# Substitutions at a helical interface around an exposed phenylalanine

## The phenylalanine and its charged surroundings

The most distinctive feature of this site is a phenylalanine side chain available for contact on the target's surface, with glutamates and an arginine nearby. The target is an acyltransferase domain-containing protein from Streptomyces, and the sequence shown may be one domain of it. The binder is an 80-residue minibinder. The structures were predicted, the binding labels were derived from those predicted interfaces, and nothing was measured.

Target sequence: MALAGRGGMVSVGLDAEGAAGLAGRWPGRVSVAAVNGPVSTVVSGDADALDELMAFAQESGVRVRRIEVDYA

Starting binder sequence: SSPSEIQLAALEGTLQSFQNLVKYFKSSKKPVSPPDKKLLRILIRSLKKAVKRNPNPAHAEIRKRAEKVADDFEAWLKKQ

Modelled complex:
Amino acid sequence: MALAGRGGMVSVGLDAEGAAGLAGRWPGRVSVAAVNGPVSTVVSGDADALDELMAFAQESGVRVRRIEVDYA
Amino acid sequence: SSPSEIQLAALEGTLQSFQNLVKYFKSSKKPVSPPDKKLLRILIRSLKKAVKRNPNPAHAEIRKRAEKVADDFEAWLKKQ
Repeated sequence: MALAGRGGMVSVGLDAEGAAGLAGRWPGRVSVAAVNGPVSTVVSGDADALDELMAFAQESGVRVRRIEVDYA
Repeated sequence: SSPSEIQLAALEGTLQSFQNLVKYFKSSKKPVSPPDKKLLRILIRSLKKAVKRNPNPAHAEIRKRAEKVADDFEAWLKKQ
């Protein structure tokens, strides 16, 4: 079953302000969803924008991790 | 880990991410885009805040280094 038209969530190794700045590279497509700590913030958005965000973070050395849905 | 160890690890992690970004943008052949300039100014401010939140005298060396790195990159960014 494909995940139709939906985005996901990505944890980034930035504080909330930094993560919001990063999300600003995809205006209207990525936003801060949760703040887990001083260098741990979750962003959400459409799949393509999050793929681009992940690629940028990996290329530039910002810690990044896709958040998977747990079906167990 | 104690709260002070967590705060030190946070400063170290913030500095490492920042230094990686500095290397990335300085080595890039592309101009820094307006959204990236905004991001980088925010990250400079964030690193300086992290320094101020971690005043432990035993960590003065990393605070001084973080401040220097932030100031140098801010100056570089203004020329872009």

The phenylalanine is target Phe56. In the starting model, binder helix 1 placed Leu21, Tyr24 and Phe25 against it, and helix 2 added Leu39. Asn20 on helix 1 hydrogen-bonded through its side chain to the backbone of target Gly61. Helix 2 also carried the charged contacts: Asp36 with target Arg25, and Arg45 and Lys49 with target Glu17. Each mutant below was built on the running best, which at first was the starting design.

## Helix 2 along Glu17, Phe56 and Arg25

The first mutant carried p.Ile42Leu. Ile42, on helix 2, packed against target Glu17. The p.Ile42Leu variant probably bound the target worse than the running best, which was kept. No trustworthy pose was predicted for Leu42. Both side chains are greasy and of equal size, so the contacts do not explain the result; the difference in branching may matter.

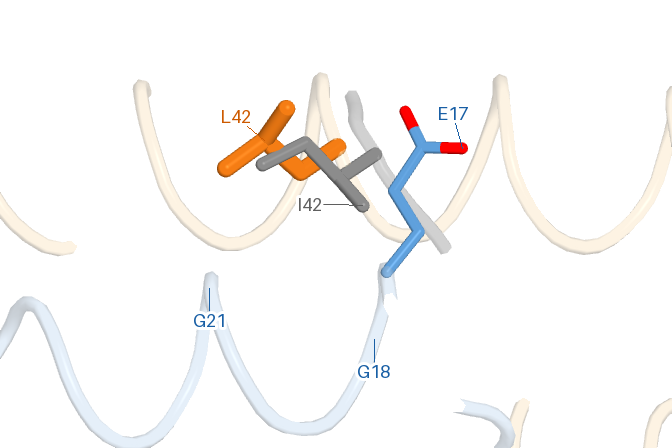
Close-up of p.Ile42Leu, with the old side chain in gray, the new one in orange and target residues Glu17, Gly18 and Gly21 in blue. Throughout, dashed lines are the polar contacts of just the one model drawn; a bond that most other predictions lack is treated as absent in the text.

The next mutant combined p.Phe25Arg + p.Leu39Arg. Phe25 on helix 1 packed on target Phe56, and Leu39 on helix 2 packed on target Gly21, Leu22 and Phe56. For this variant, predicted target affinity versus the running best was far lower, and it was not carried forward. Neither arginine could be placed with confidence. The likely reason is that two charged side chains replaced nonpolar ones facing a largely nonpolar patch, although the pair does not show which cost more.

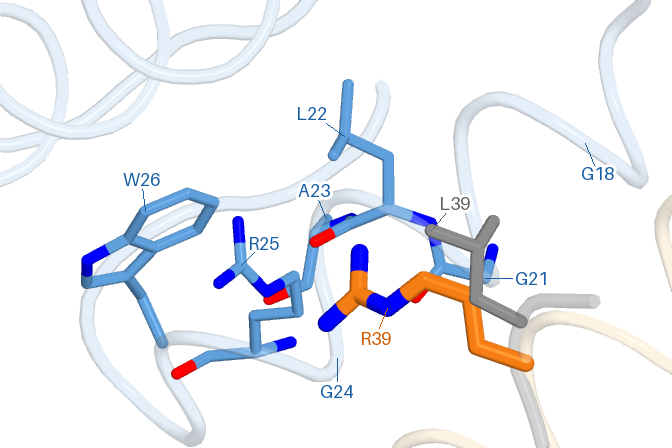
Close-up of p.Leu39Arg laid onto the earlier design's pose, with target residues including Gly21, Leu22 and Arg25.

A triple mutant, p.Asp36Phe + p.Arg45Glu + p.Lys49Gly, altered the charged side chains of helix 2. Asp36 formed a salt bridge with target Arg25, while Arg45 and Lys49 each formed one with target Glu17. Compared with the running best, the triple was predicted to reduce affinity for the target severely, and it was dropped. The model gave no reliable contacts at the three positions. The set removed every one of these charge pairs and put a glutamate near target Glu17, where like charges would repel; the individual shares remain unknown.

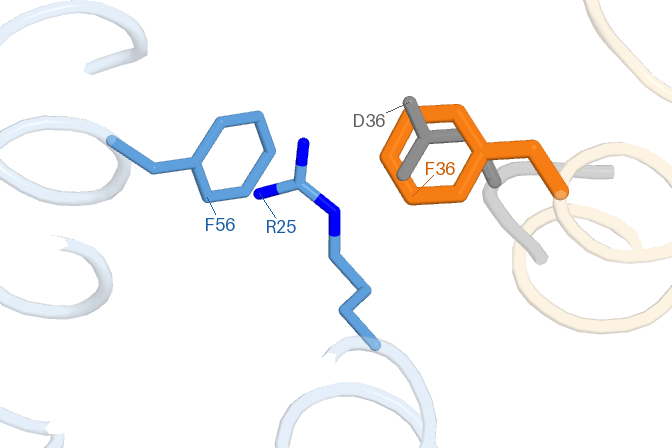
Close-up of p.Asp36Phe laid onto the earlier design's pose, with target residues Arg25 and Phe56.

## Helix 1 near Val39

The next mutant carried p.Gly13Gln + p.Lys29Asp. Gly13 on helix 1 and Lys29 in the loop after it both lacked a steady target contact. The double variant showed better predicted binding and became the running best. Gln13 now packed on target Val39, Asp29 still touched nothing steadily, and binder Leu43 gained a contact with target Leu14. A longer side chain at 13 plausibly helped by adding contact, but the two substitutions were not separated.

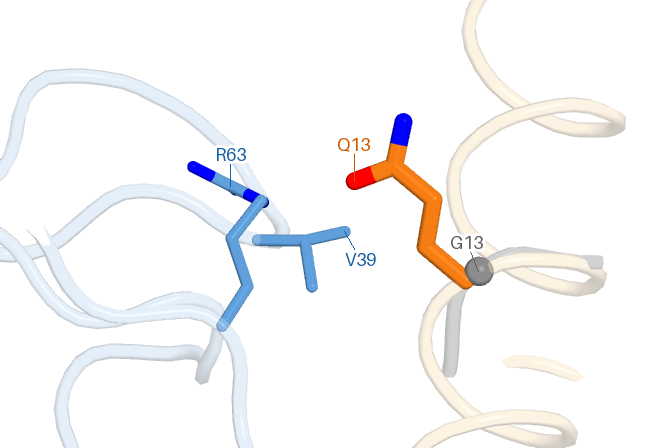
Close-up of p.Gly13Gln, with target residues Val39 and Arg63.

On that background, p.Val22Ala changed a helix 1 residue with no steady target contact. Summed up in a word, its predicted effect on binding was "better", and it was carried forward. Ala22 made no steady contact either, and Leu43 lost its packing on target Leu14. The interface contacts therefore do not explain the gain.

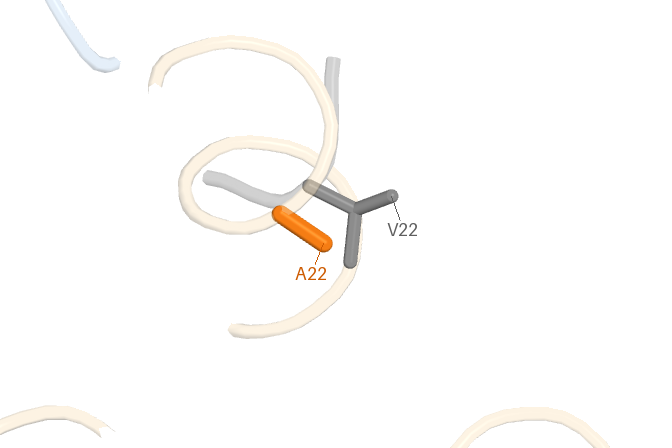
Close-up of p.Val22Ala, where no target residue is close enough to be drawn.

## Helix 1 across Phe56 and the Gly13 loop

The following mutant carried p.Tyr24Arg + p.Asp36Glu. Tyr24 packed on target Phe56, Glu59 and Ser60, and Asp36 kept its salt bridge with target Arg25. Carrying both substitutions, the binder was predicted to form a far weaker interaction with the target than the running best did, so it was set aside. Neither new side chain settled into a dependable pose. Glutamate retains the negative charge of aspartate, so the loss of the aromatic ring at 24 is the more obvious suspect, though the pair leaves this unproven.

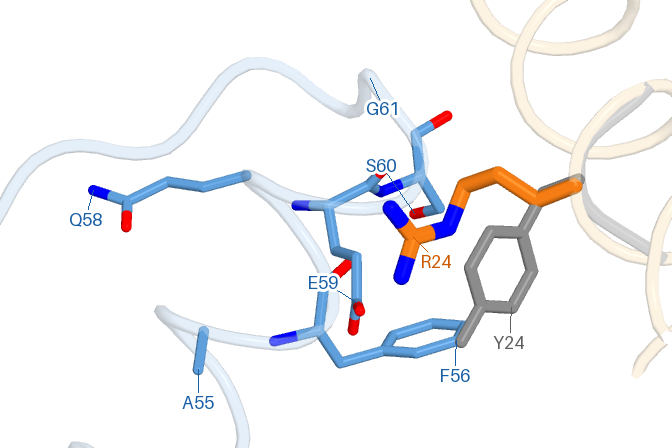
Close-up of p.Tyr24Arg laid onto the earlier design's pose, with target residues including Phe56, Glu59 and Ser60.

Another triple mutant, p.Ser17Val + p.Pro55Lys + p.Arg63Lys, changed one contacting residue. Ser17 on helix 1 hydrogen-bonded through its side chain to the backbone of target Gly13; binder Pro55, in a loop, and binder Arg63, on helix 3, had no steady target contact. This variant probably bound the target far worse than the running best, which stayed in place. Val17 made only faint contact with target Gly13, Leu14 and Val62, and binder Leu21 and Tyr24 lost their packing on target Phe56. Valine cannot replace the serine's side-chain hydrogen bond, which may have contributed, but the triple does not single it out.

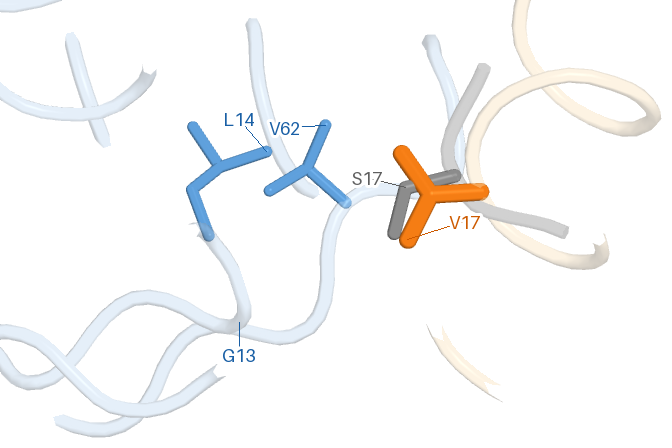
Close-up of p.Ser17Val, with target residues Gly13, Leu14 and Val62.

The next mutant, p.Leu21Val + p.Tyr24Leu + p.Phe25Val, reshaped the helix 1 face toward target Phe56. All three original residues packed on that ring; Leu21 also reached target Val62, and Tyr24 reached target Glu59 and Ser60. For this variant, predicted target affinity versus the running best was far lower, and it was rejected. The new side chains had no credible placement. All three replacements were nonpolar but smaller, and two aromatic rings disappeared, so lost contact area is a reasonable joint explanation.

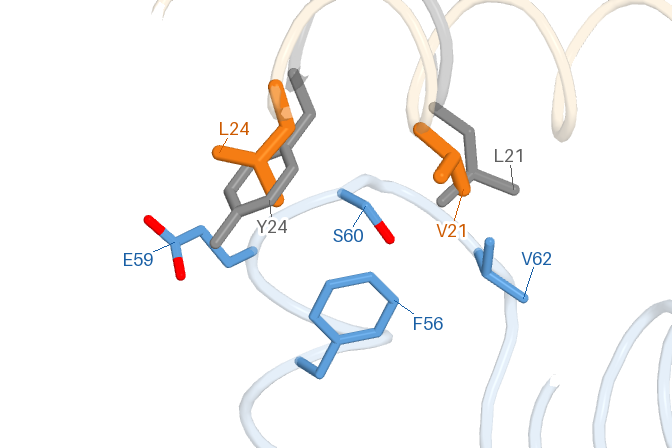
Close-up of p.Tyr24Leu and p.Leu21Val, with target residues Phe56, Glu59, Ser60 and Val62.

The double mutant p.Ser17Val + p.Pro55Lys returned to the Gly13 loop with binder Arg63 unchanged. Ser17 again supplied the hydrogen bond to the target Gly13 backbone, and Pro55 again had no steady contact. Compared with the running best, the double was predicted to reduce affinity for the target greatly, and it was discarded. Val17 grazed target Gly13, Leu14, Gly61 and Val62, while binder Ile42 gained packing on target Gly21. The Arg63 substitution was thus not needed for a large predicted loss, but positions 17 and 55 remained entangled.

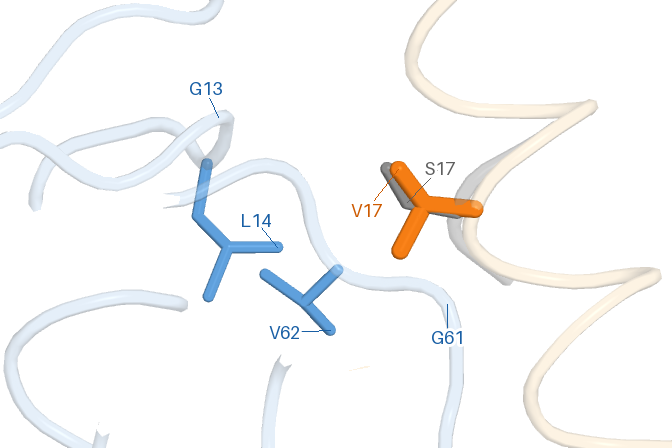
Close-up of p.Ser17Val, with target residues Gly13, Leu14, Gly61 and Val62.

The next mutant placed p.Ser17Val in other company, as p.Ser17Val + p.Phe18Val + p.Leu43Val. Ser17 held its hydrogen bond to target Gly13, Phe18 on helix 1 had no steady contact, and Leu43 on helix 2 lightly touched target Leu14 and Gly18. The triple showed better predicted binding and became the running best. Val17 now packed on target Leu14 and Val62, Val43 kept its light touch, and binder Pro35 and Asp36 gained packing on target Arg25, although Leu21 lost target Phe56. Nonpolar contact at 17 may have offset the missing hydrogen bond, but only within this combination.

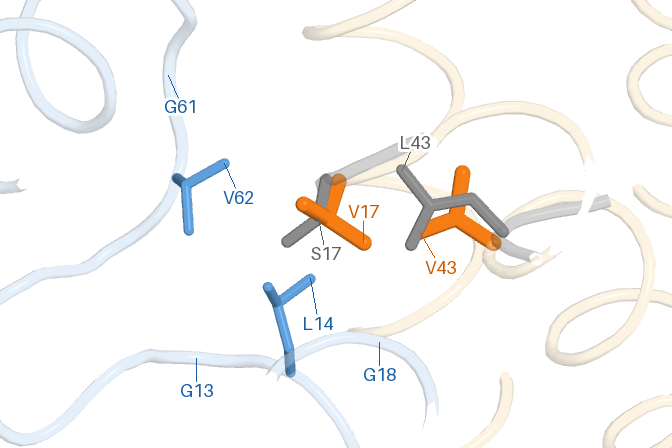
Close-up of p.Ser17Val and p.Leu43Val, with target residues including Leu14, Gly18 and Val62.

## Helix 1 at Gly61 and Val62

The next mutant combined p.Gln13Glu + p.Asn20Arg + p.Asp72Glu. Gln13 packed on target Val39, Asn20 packed on target Gly61 and hydrogen-bonded to its backbone, and Asp72 on helix 3 had no steady contact. In a word, the predicted effect on binding was "neutral", so the running best stayed. Glu13 kept Val39 and added a salt bridge with target Arg63; Arg20 preserved both Gly61 contacts; Tyr24 lost its packing on target Phe56. That loss may have balanced the new charge pair.

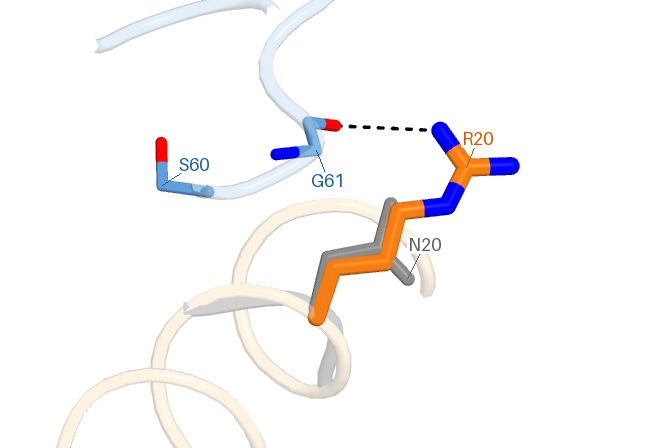
Close-up of p.Asn20Arg, with target residues Ser60 and Gly61.

The double mutant p.Asn20His + p.Leu21Pro affected adjacent helix 1 residues. Asn20 supplied the Gly61 contacts, and Leu21 packed on target Val62. Carrying both, the binder was predicted to form an interaction far weaker than that of the running best, and it was dropped. Neither residue could be confidently positioned. Proline commonly disrupts a helix, which is a likely cause, though histidine's share is unresolved.

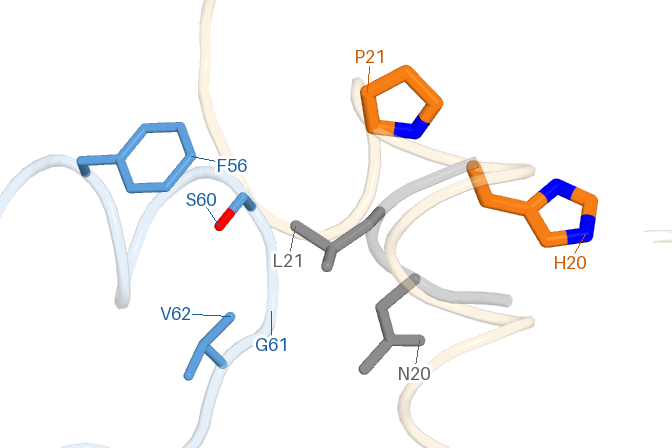
Close-up of p.Asn20His and p.Leu21Pro laid onto the earlier design's pose, with target residues including Gly61 and Val62.

A single substitution, p.Val17Asn, then tested a polar side chain where Val17 packed on target Leu14 and Val62. The variant probably bound the target about equally well, and the running best was retained. Asn17 hydrogen-bonded through its side chain to the target Gly13 backbone and still packed on Leu14, but no longer on Val62. A polar contact apparently compensated for a lost nonpolar one.

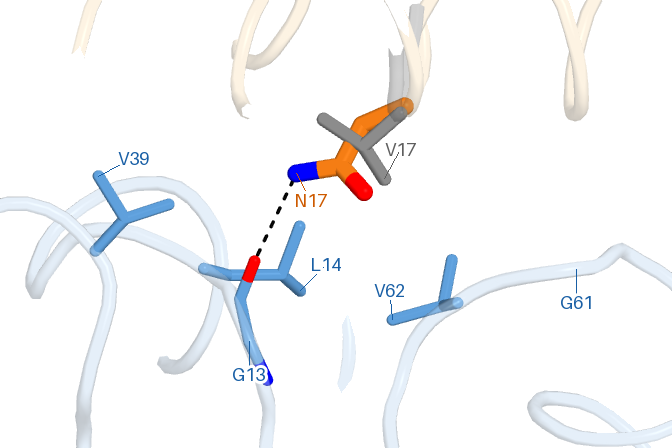
Close-up of p.Val17Asn, with target residues including Gly13, Leu14 and Val62.

## Both helices around Phe56 and Glu17

The next mutant carried p.Thr14Trp + p.Tyr24Arg + p.Lys49Tyr. Thr14 on helix 1 made slight contact with target Val39. Tyr24 packed on target Phe56, Glu59 and Ser60 and hydrogen-bonded to Glu59, and Lys49 formed a salt bridge with target Glu17. For this variant, predicted target affinity versus the running best was far lower, and it was not kept. No firm pose emerged for the new side chains. The triple removed both an aromatic contact and a charge pair, but it cannot divide the loss among its parts.

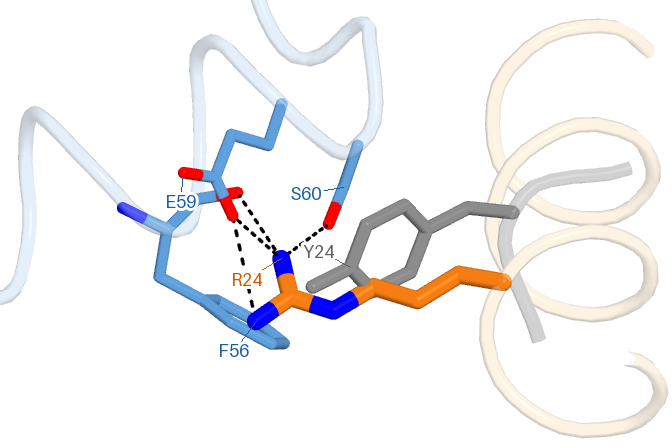
Close-up of p.Tyr24Arg, with target residues Phe56, Glu59 and Ser60.

The double mutant p.Tyr24Phe + p.Ile42Thr changed the same tyrosine, with its Glu59 hydrogen bond, together with Ile42, which packed on target Glu17. Compared with the running best, it was predicted to preserve affinity for the target, and it was not adopted. Phe24 kept target Glu59 and Ser60 but lost the hydrogen bond and the packing on Phe56; Thr42 still packed on Glu17. Retaining an aromatic ring at 24 may explain the tolerance.

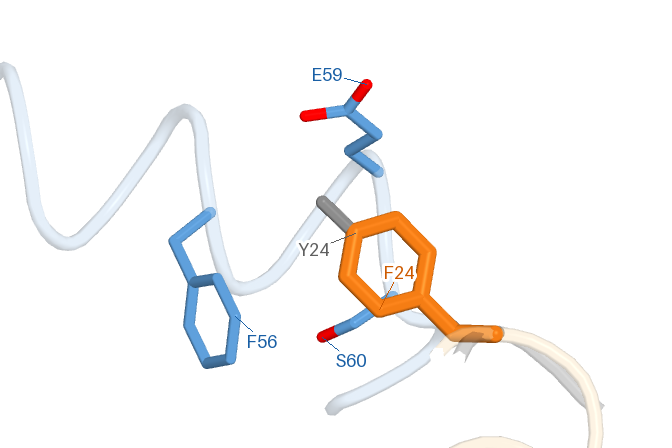
Close-up of p.Tyr24Phe, with target residues Phe56, Glu59 and Ser60.

The single mutant p.Leu39Phe enlarged a helix 2 residue that packed on target Gly21, Leu22 and Phe56. The variant showed unchanged predicted binding, and the running best remained. Phe39 held all three contacts and added target Leu14. Both side chains are nonpolar, which suits this patch, but the extra contact brought no predicted gain.

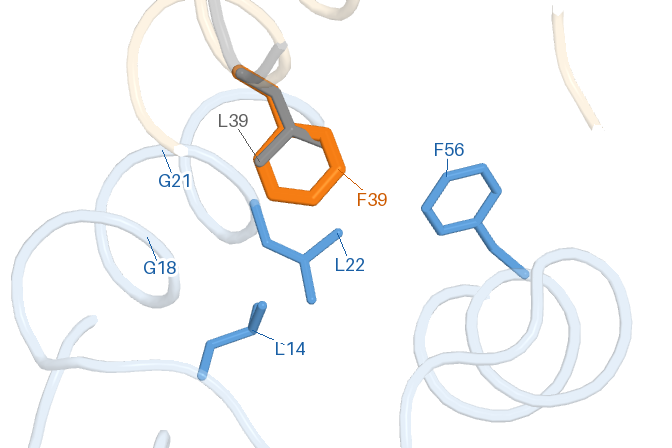
Close-up of p.Leu39Phe, with target residues Leu14, Gly18, Gly21, Leu22 and Phe56.

The next mutant combined p.Asn20Glu + p.Phe25Trp + p.Ile42Lys. Asn20 contacted target Gly61, Phe25 packed on target Phe56, and Ile42 packed on target Glu17. In a word, its predicted effect on binding was "worse", by a large margin, and it was rejected. The model offered no confident contacts for the replacements. Lysine's charge could in principle suit Glu17, and tryptophan is aromatic, so simple chemistry does not identify the cause.

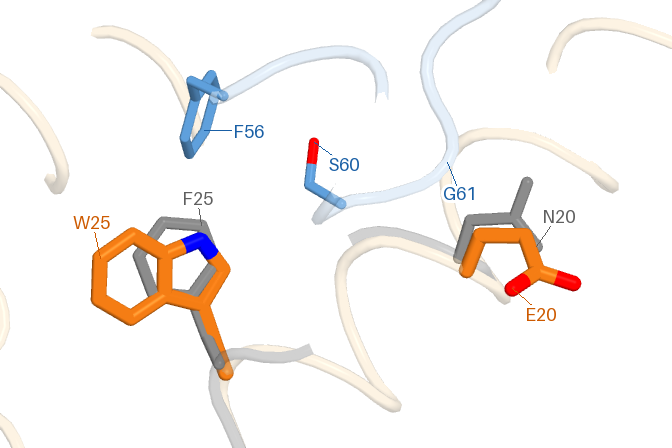
Close-up of p.Asn20Glu and p.Phe25Trp laid onto the earlier design's pose, with target residues Phe56, Ser60 and Gly61.

## The overall best design

The overall best was the p.Ser17Val + p.Phe18Val + p.Leu43Val mutant, which also carried the earlier p.Gly13Gln, p.Val22Ala and p.Lys29Asp. It was predicted to bind far better than the starting design.

Final binder sequence: SSPSEIQLAALEQTLQVVQNLAKYFKSSDKPVSPPDKKLLRIVIRSLKKAVKRNPNPAHAEIRKRAEKVADDFEAWLKKQ

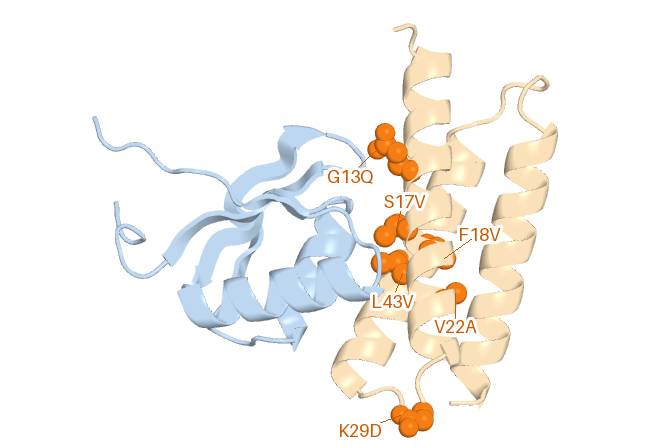
The whole final complex, target pale blue and binder pale orange, with the side chains that differ from the start as orange spheres.

## What this target wants from a binder

The predictions favored a nonpolar, partly aromatic surface against target Phe56. At binder position 24, tyrosine or phenylalanine was compatible with strong predicted binding, while arginine and leucine appeared only in combinations that fared far worse. Position 25 was best left as phenylalanine, and position 39 accepted leucine or phenylalanine; arginine at both belonged to a failed pair. Leucine at 21 kept contact with target Val62, and proline there is best avoided within the helix.

Around this core, the predictions favored opposite charges: Asp36 toward target Arg25, and Arg45 and Lys49 toward target Glu17. Removing these pairs together was very costly, though no single pair was isolated. Ser46 added a hydrogen bond to target Asp15 and was never varied. At 42, isoleucine was favored over leucine, and threonine was tolerated alongside Phe24.

Position 20 favored a side chain able to hydrogen-bond to the target Gly61 backbone, as asparagine and arginine both did. Position 13 favored a side chain long enough to reach target Val39. Position 17 depended on its context: valine or asparagine served in the final background, yet valine accompanied large predicted losses when paired with Lys55. Finally, some predicted gains came with changes that made no steady contact with the target, so contacts alone do not account for every improvement.